# Mutations in a nanobody modelled against a YceI family protein

Target, a YceI family protein from Chitinophagales: MKMIIVFLCLIGSYFRASSQDVLVSTNGSISFFSETPIENIDATSSQVIGALNVKTKSIFFKVPMKTFEFKKALMQEHFNENYIESDKYPYSTFNGSINEDIDLTKEGTYQVTATGKLNIHGVEKERTIPGTIVVSAGQIEINCAFDTKVVDHQIKIPTVVVQHIAEVVNVKVHSVMTPIKSER

Starting nanobody, numbered sequentially along its chain: QVQLVESGGGLVQAGGSLRLSCAASRRGFRIILMAWFRQAPGKEREFVAKIDINTGSTTYGDSVKGRFTISRDNAEYLVYLQMDSLKPEDTAVYYCAADALDDDGNFVGIEDYWGQGTQVTVSS

Modelled complex:
């Protein structure tokens, strides 16, 4: 009788909660780049929060806008104060789902698209964004690139400076996601 | 829903120390990130510190680097903010916030879960 109770406790302790289906990252990267006739615009954040559910294929990204670093401090100040208004809109987000009928529990490289709500500057737009997902060694690596227009998110660029500030911005996302630890 | 309760605020002399605590309810949620923010009268909320619950990695706001330390106690489901070398400029209401996943694995973010805040007052 005592040995049976010990075996049941050990078996019970072995099971983890259903969160085994979810992978997360808090250190993903987002960069954006635009080429202009005057100078290139280039910024990177390495504090991107992401989550992926391998069963539902739900995918989420969030970036704190004040974590974008620019080469020129004046451009960074203008970005935060004048264009993105980071005090009022502190985060940009994507909340969507992977469209393809793929099995993200199996190792491999997958070319996918995700459809969801892209929120920048407090303005939400539905987008379908292509990307590559690599499933390997219990991790999922995500890479994607897409263009976005600043006017689609009501980011105002004065006409006199439009040639110095890009209308279309190329966005690149990189994230390595790992299983969430349920006990902590 | 995630519930957050801050404690440990109070009045302290400049140069002193305080330790804030944040207790998080975890039933039905998995906390992945916890953060401290503060708001002084008439100012916007300012980021103070954050900790990745899975890895223990920490990040600090520039105004508190070297003086404040965020830490966790996973056995008690608590996050602490140790505040040393306090200045009158640190006077604010301090808020705990969390990023979490629900039972279905959907992301529920910091703006959805905030504590009531705890007052810290640093006298000169």
């Amino acid at each position: 009788m005592k040995m049976i109770i010990v075996f049941l406790c050990l078996i019970g302790s072995y099971f983890r909660a259903s969160s085994q289906d979810v992978l997360v990252s808090t250190n993903g990267s987002i960069s954006f780049f635009s080429e202009t006739p005057i100078e290139n615009i280039d910024a990177t954040s390495s504090q991107v929060i992401g989550a992926l559910n391998v069963k539902t294929k739900s995918i989420f990204f969030k970036v704190p806008m004040k974590t974008f670093e620019f080469k020129k401090a004046l451009m960074q100040e203008h970005f935060n104060e004048n264009y993105i208004e980071s005090d009022k809109y502190p985060y940009s987000t994507f909340n969507g789902s992977i469209n393809e009928d793929i099995d993200l529990t199996k190792e491999g490289t997958y070319q996918v698209t995700a459809t969801g709500k892209l929120n920048i500057h407090g303005v939400e737009k539905e987008r379908t964004i292509p990307g590559t997902i690599v499933v390997s060694a219990g991790q999922i690596e995500i890479n994607c690139a897409f263009d976005t227009k600043v006017v689609d998110h009501q980011i105002k660029i004065p006409t006199v400076v439009v040639q110095h500030i890009a209308e279309v911005v190329n966005v690149k996302v990189h994230s390595v996601m790992t299983p969430i630890k349920s006990e902590r | 829903q995630v519930q957050l309760v801050e404690s440990g605020g109070g009045l302290v002399q400049a140069g002193g120390s305080l330790r804030l605590s944040c207790a998080a309810s975890r039933r039905g949620f998995r906390i992945i990130l916890m953060a401290w923010f503060r708001q002084a009268p008439g100012k916007e909320r300012e980021f103070v510190a954050k900790i990745d619950i899975n890895t223990g990695s920490t990040t600090y706001g520039d105004s508190v680097k070297g003086r404040f330390t965020i830490s966790r106690d996973n056995a008690e489901y608590l996050v602490y903010l140790q505040m040393d070398s306090l200045k009158p400029e640190d006077t604010a209401v301090y808020y705990c916030a969390a990023d979490a996943l629900d039972d279905d694995g959907n992301f529920v973010g910091i703006e959805d879960y905030w504590g009531q805040g705890t007052q810290v007052t640093v006298s000169s």

Every structure and outcome here comes from computational prediction rather than experiment.

## Candidate 1: K50L

Lys50, in the nanobody's CDR2, hydrogen-bonds to target Gln47. With leucine there, the predicted grip loosens sharply relative to the starting design, which remains the baseline. No reliable complex emerges, perhaps because leucine cannot supply the hydrogen bond.

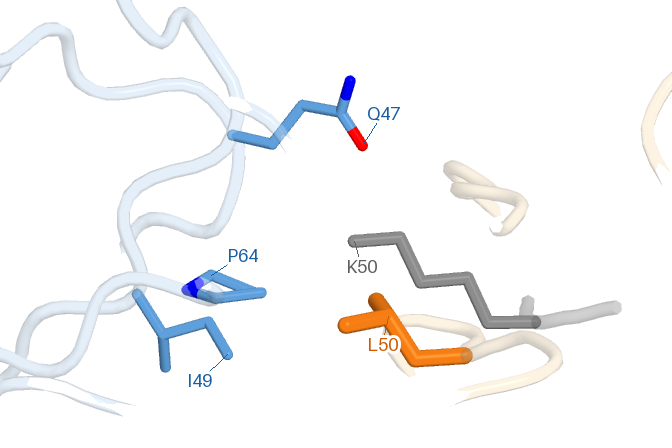
K50L beside target Gln47, Ile49 and Pro64, with the old side chain gray, the new one orange and target residues blue. The close-ups each come from a single predicted structure, whose polar contacts are dashed; the text goes by what most predictions agree on, which may be fewer bonds.

## Candidate 2: E111F

Glu111 in CDR3 rests against target Tyr91. Predicted affinity improves greatly with phenylalanine, and E111F enters the baseline. The ring only grazes target Lys62, but its neighbours rearrange: Asp99 and Ile110 gain packing on target Ile49, which Phe107 gives up while gaining target Ala51. Packing of Asn54 on target Lys181 and Leu101 on target Val22 is lost. The benefit may come from repositioning the loop.

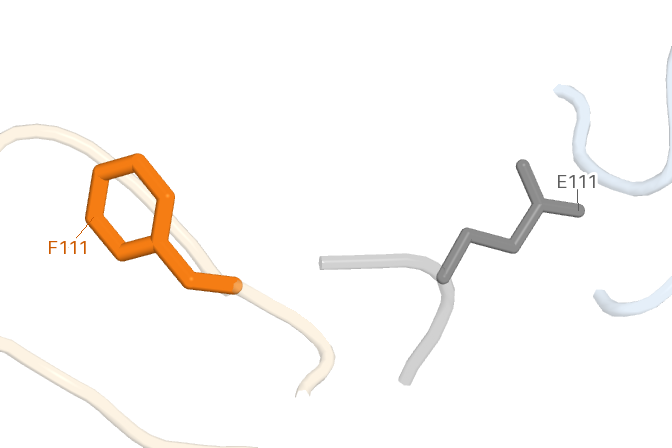
E111F, with no target residue close enough to be drawn.

## Candidate 3: D52F and F107Y

Asp52 in CDR2 packs against and hydrogen-bonds to target Thr26, while Phe107 in CDR3 lies on target Ala51, Ser58 and Phe60. Binding-wise, the double mutant is predicted to be severely impaired, and it is discarded. Its placement is uncertain, and this candidate alone cannot separate the two mutations.

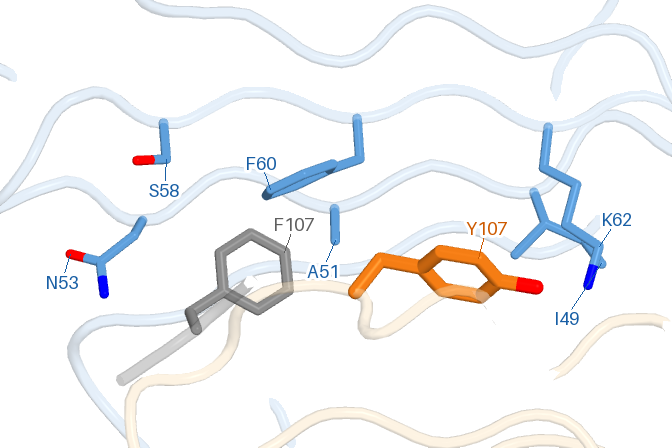
F107Y overlaid on the earlier pose, near target Ala51, Ser58 and Phe60.

## Candidate 4: L101K

Leu101 in CDR3 packs against target Ala51. Lysine greatly weakens the modelled grip, so leucine stays. The variant finds no dependable pose, plausibly because a charged group is costly to bury against a nonpolar surface.

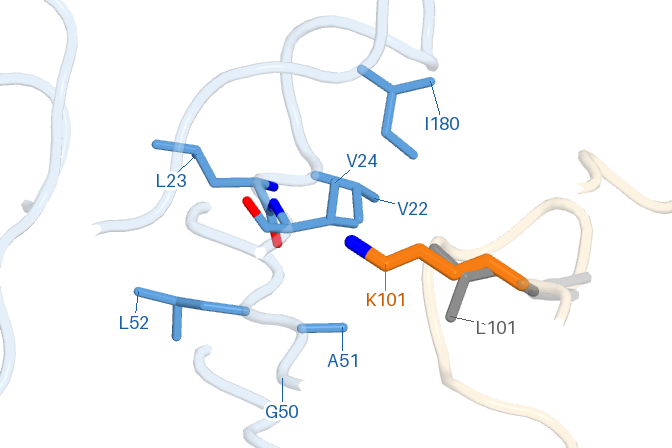
L101K overlaid on the earlier pose, near target Val22, Val24 and Ala51.

## Candidate 5: F107Y

Here the Phe107 ring, lying on target Ala51, Ser58 and Phe60, gains a hydroxyl with no accompanying mutation. Computed affinity rises, and F107Y is carried forward. Tyr107 merely brushes target Ser58 and Asn95, so the gain may be indirect. Ile32 now packs on target Thr26, Leu101 regains target Val22, and Asp103 hydrogen-bonds to target Asn53. Asp99 loses its packing on target Ile49, and Asp112 its salt bridge to target Lys62. The result points to D52F as the liability in candidate 3.

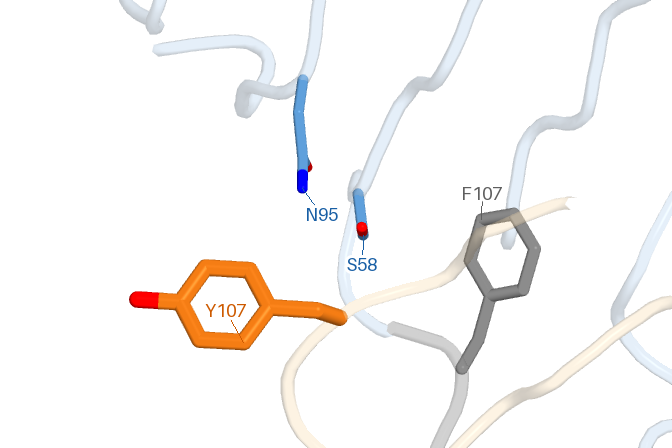
F107Y in the new pose, beside target Ser58 and Asn95.

## Candidate 6: N54S

Asn54 in CDR2 packs on target Ile180 and Lys181, hydrogen-bonding to the latter through both side chain and backbone. The serine variant is expected to bind far less well and is set aside. It yields no trustworthy complex; serine may be too short to reach the target backbone.

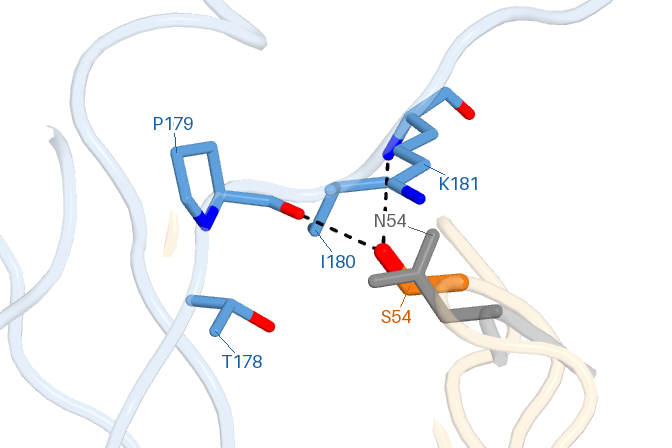
N54S beside target Pro179, Ile180 and Lys181.

## Candidate 7: R30Q and D52F

Arg30 in CDR1 lies against target Ile180 and hydrogen-bonds to the backbone of target Lys181, while Asp52 engages target Thr26. The predicted grip slackens greatly, and neither mutation is kept. The pose is again unresolved. Replacing a small hydrogen-bond acceptor with a bulky ring at position 52 could suffice, leaving the effect of R30Q unknown.

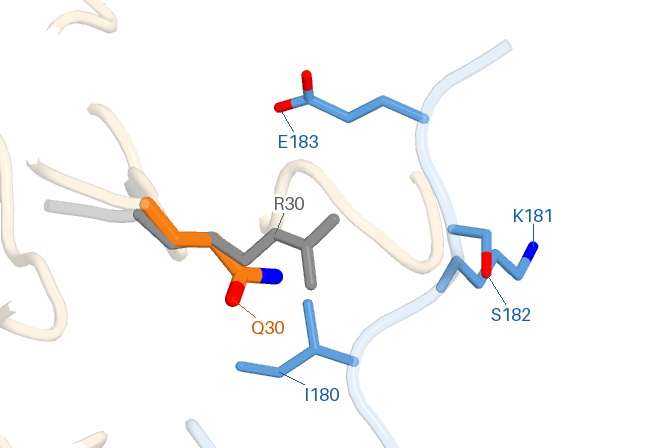
R30Q overlaid on the earlier pose, near target Ile180, Lys181 and Glu183.

## Candidate 8: F29L and G109T

Phe29 in CDR1 has no persistent target contact, and Gly109 in CDR3 only skims target Phe60. Predicted affinity improves on the baseline, which takes up both mutations. Leu29 likewise makes no lasting contact, whereas Thr109 packs on target Phe60. That packing is a plausible cause, although the pair cannot be separated here.

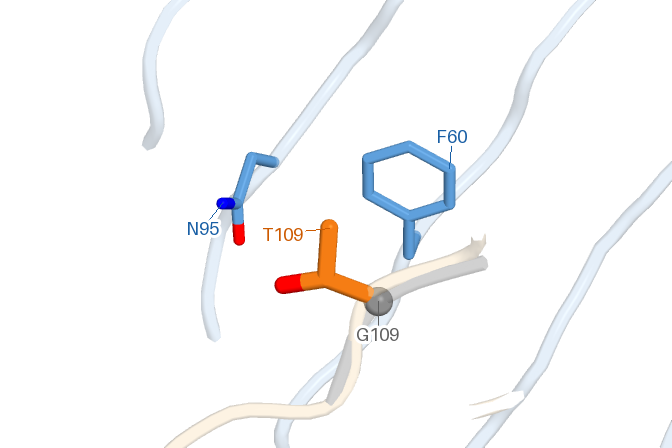
G109T beside target Phe60 and Asn95.

## Candidate 9: D99E and V108R

In CDR3, Asp99 forms a salt bridge with target Lys62. Val108 packs on target Ala51, Ser58 and Ile59, with a backbone hydrogen bond to Ser58. Modelled binding is badly impaired, and the pair is dropped.

Glu99 keeps the salt bridge and adds packing on target Ile49, but Arg108 trades valine's contacts for a backbone hydrogen bond to target Asn95. Tyr107 takes over target Val22 from Leu101, while Asp103 loses target Asn53 and Ile110 loses target Ala51. The long, charged arginine seems the likelier cause, though neither mutation is tested alone.

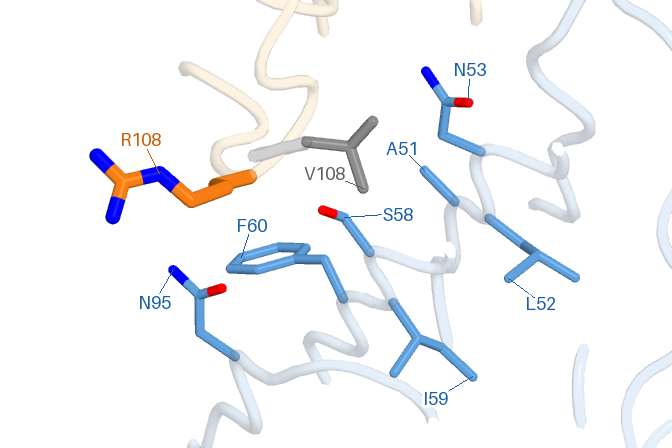
V108R among target Ala51, Ser58, Ile59 and Asn95.

## Candidate 10: T109G

Thr109, which rests on target Phe60, returns to glycine while Leu29 stays. The computed grip loosens markedly, so threonine is retained. Gly109 makes no stable contact, Val108 loses target Ile59, and Ile32 loses target Val24 and Thr26. This isolates the value of Thr109, which may both cover Phe60 and restrain the loop.

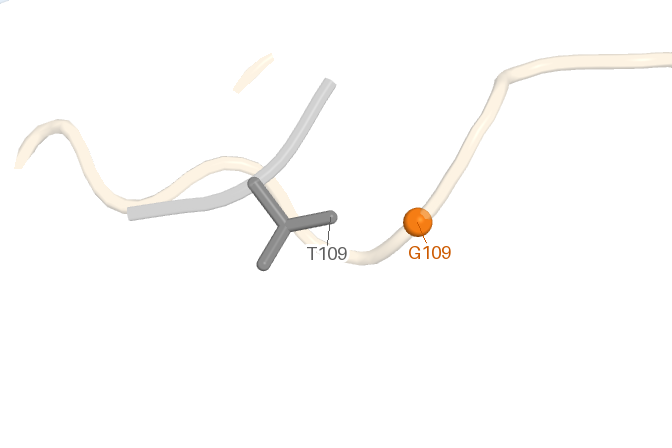
T109G, with no target residue near enough to be shown.

## Candidate 11: I110F

Ile110 in CDR3 covers target Ile49, Gly50, Ala51 and Phe60, and its backbone hydrogen-bonds to target Lys62. Predicted affinity declines with phenylalanine, and the baseline stands. The ring preserves much of the packing but loses Gly50 and the hydrogen bond, while Ile32 leaves target Thr26. Shape therefore appears to matter alongside hydrophobicity.

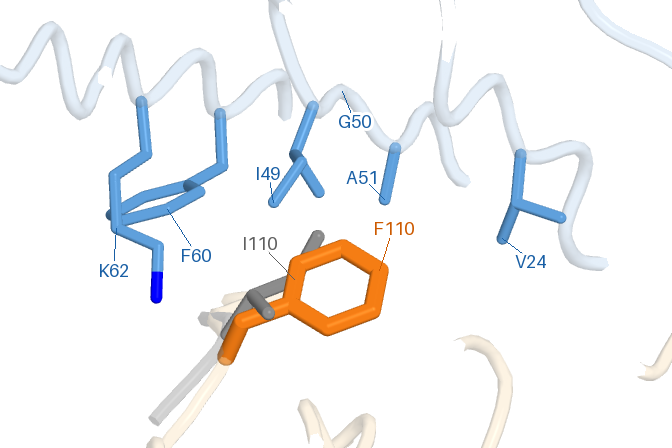
I110F among target Ile49, Gly50, Ala51, Phe60 and Lys62.

## Candidate 12: N54D and D99Q

Asn54 touches target Ile180 and hydrogen-bonds to the backbone of target Pro179 and Lys181, while Asp99 pairs with target Lys62. Binding is predicted to suffer greatly, and both mutations are left behind. No credible pose results. Aspartate lacks asparagine's amide donor and glutamine cannot form a salt bridge, so either or both could be responsible.

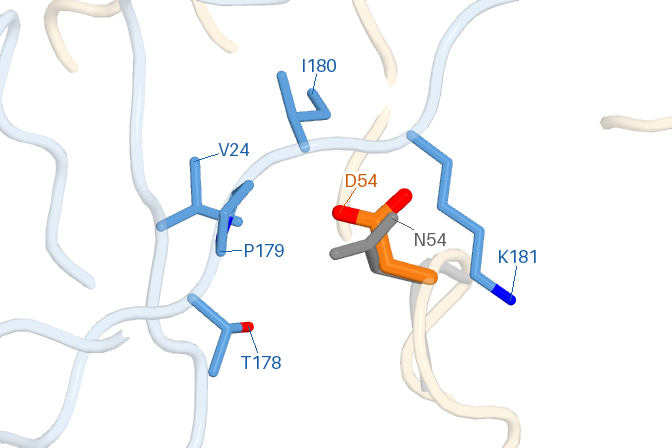
N54D overlaid on the earlier pose, near target Pro179, Ile180 and Lys181.

## Candidate 13: N106L and I110S

Asn106 in CDR3 lightly contacts target Thr56 and Ser58, while Ile110 spans target Ile49, Gly50, Ala51 and Phe60. The expected grip is far looser, and the baseline is unchanged. Leu106 has no consistent contact, and Ser110 only grazes target Lys62. Losing isoleucine's broad nonpolar packing probably matters most, though N106L may contribute.

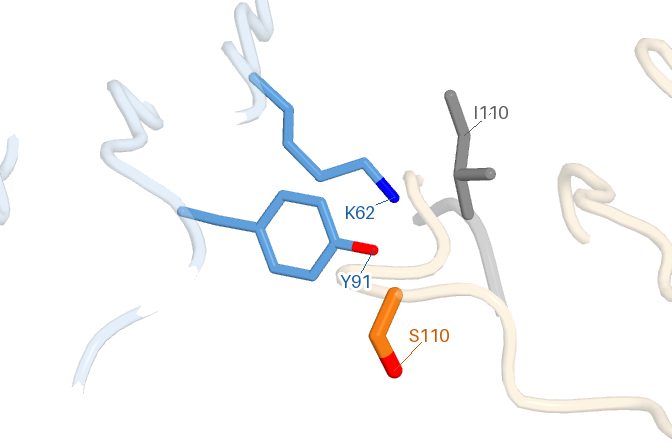
I110S in the new pose, near target Lys62 and Tyr91.

## Candidate 14: F111W

Phe111 makes only glancing contact with target Lys62. Computed affinity falls steeply with tryptophan, so phenylalanine remains. Trp111 holds no contact of its own. Ile32 loses target Val24 and Thr26, Asp103 loses target Asn53, and the nanobody's Arg72 approaches the similarly charged target Lys181. As with E111F, this position seems to influence how the whole binder sits.

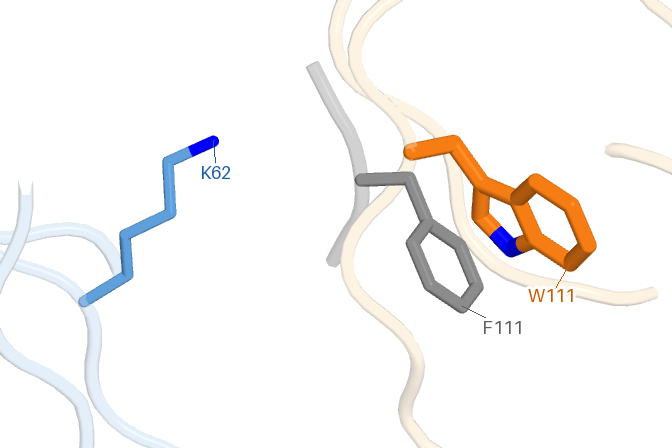
F111W beside target Lys62.

## Candidate 15: Y107F

Tyr107, now just brushing target Ser58 and Ser97, reverts to phenylalanine. Predicted binding is essentially unchanged, and the baseline keeps tyrosine. Phe107 still skims Ser58. The hydroxyl's earlier advantage seems to depend on the surrounding sequence, and the contacts do not explain why.

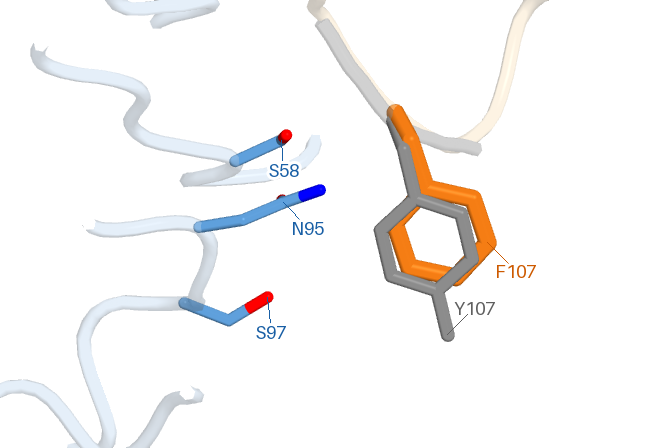
Y107F near target Ser58, Asn95 and Ser97.

## Candidate 16: V108G

Val108 sits against target Ala51, Ser58 and Ile59, its backbone hydrogen-bonded to Ser58. Glycine loosens the modelled grip greatly and is not adopted. Gly108 only grazes target Ser58, Phe60 and Asn95, and Asp103 loses target Asn53. New packing by Arg30 on target Ser19, and by Tyr107 on target Ser18 and Ser19, does not compensate. Together with candidate 9, this suggests a site suited to a compact nonpolar side chain.

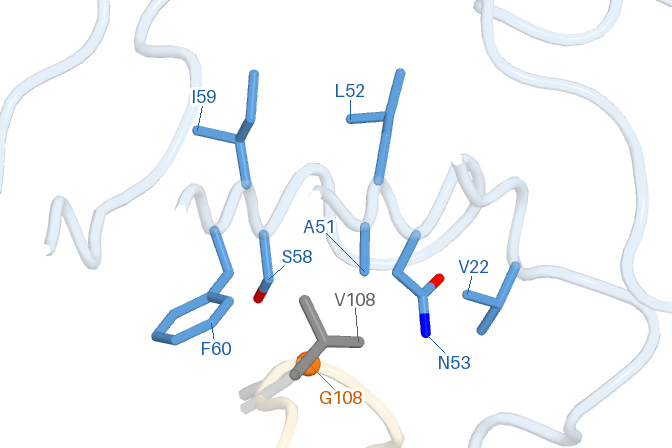
V108G among target Ala51, Ser58, Ile59 and Phe60.

## The resulting design

The best design is candidate 8, carrying F29L, F107Y, G109T and E111F. It is predicted to bind far better than the starting nanobody, with a confidently modelled interface.

Its sequence: QVQLVESGGGLVQAGGSLRLSCAASRRGLRIILMAWFRQAPGKEREFVAKIDINTGSTTYGDSVKGRFTISRDNAEYLVYLQMDSLKPEDTAVYYCAADALDDDGNYVTIFDYWGQGTQVTVSS

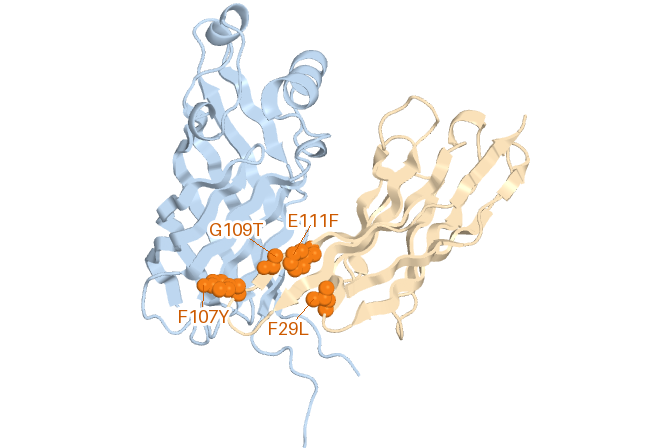
The final complex, with the target pale blue, the nanobody pale orange and the mutated side chains as orange spheres.

## What the target asks of a binder

The predictions favor compact, branched CDR3 side chains against the target's strands: Val108 on target Ala51, Ser58 and Ile59, Thr109 on target Phe60, and Ile110 across target Ile49 to Ala51 and Phe60. Leu101 adds nonpolar contact with target Val22. Phenylalanine is preferred at binder position 111 despite scant direct contact, while either tyrosine or phenylalanine serves at 107 in the final sequence.

Around this core, they favor retaining polar partners: Lys50 for target Gln47, Asp52 for target Thr26, and Asn54 for the backbone of target Pro179 and Lys181. Asp99 pairs with target Lys62 and Arg30 with target Glu183, although neither is mutated alone.

In the binder, the predictions argue against glycine at 108 or 109, lysine at 101, phenylalanine at 110, tryptophan at 111, leucine at 50 and serine at 54. Phenylalanine at 52, arginine at 108 and serine at 110 also look unfavorable, on evidence from paired mutations.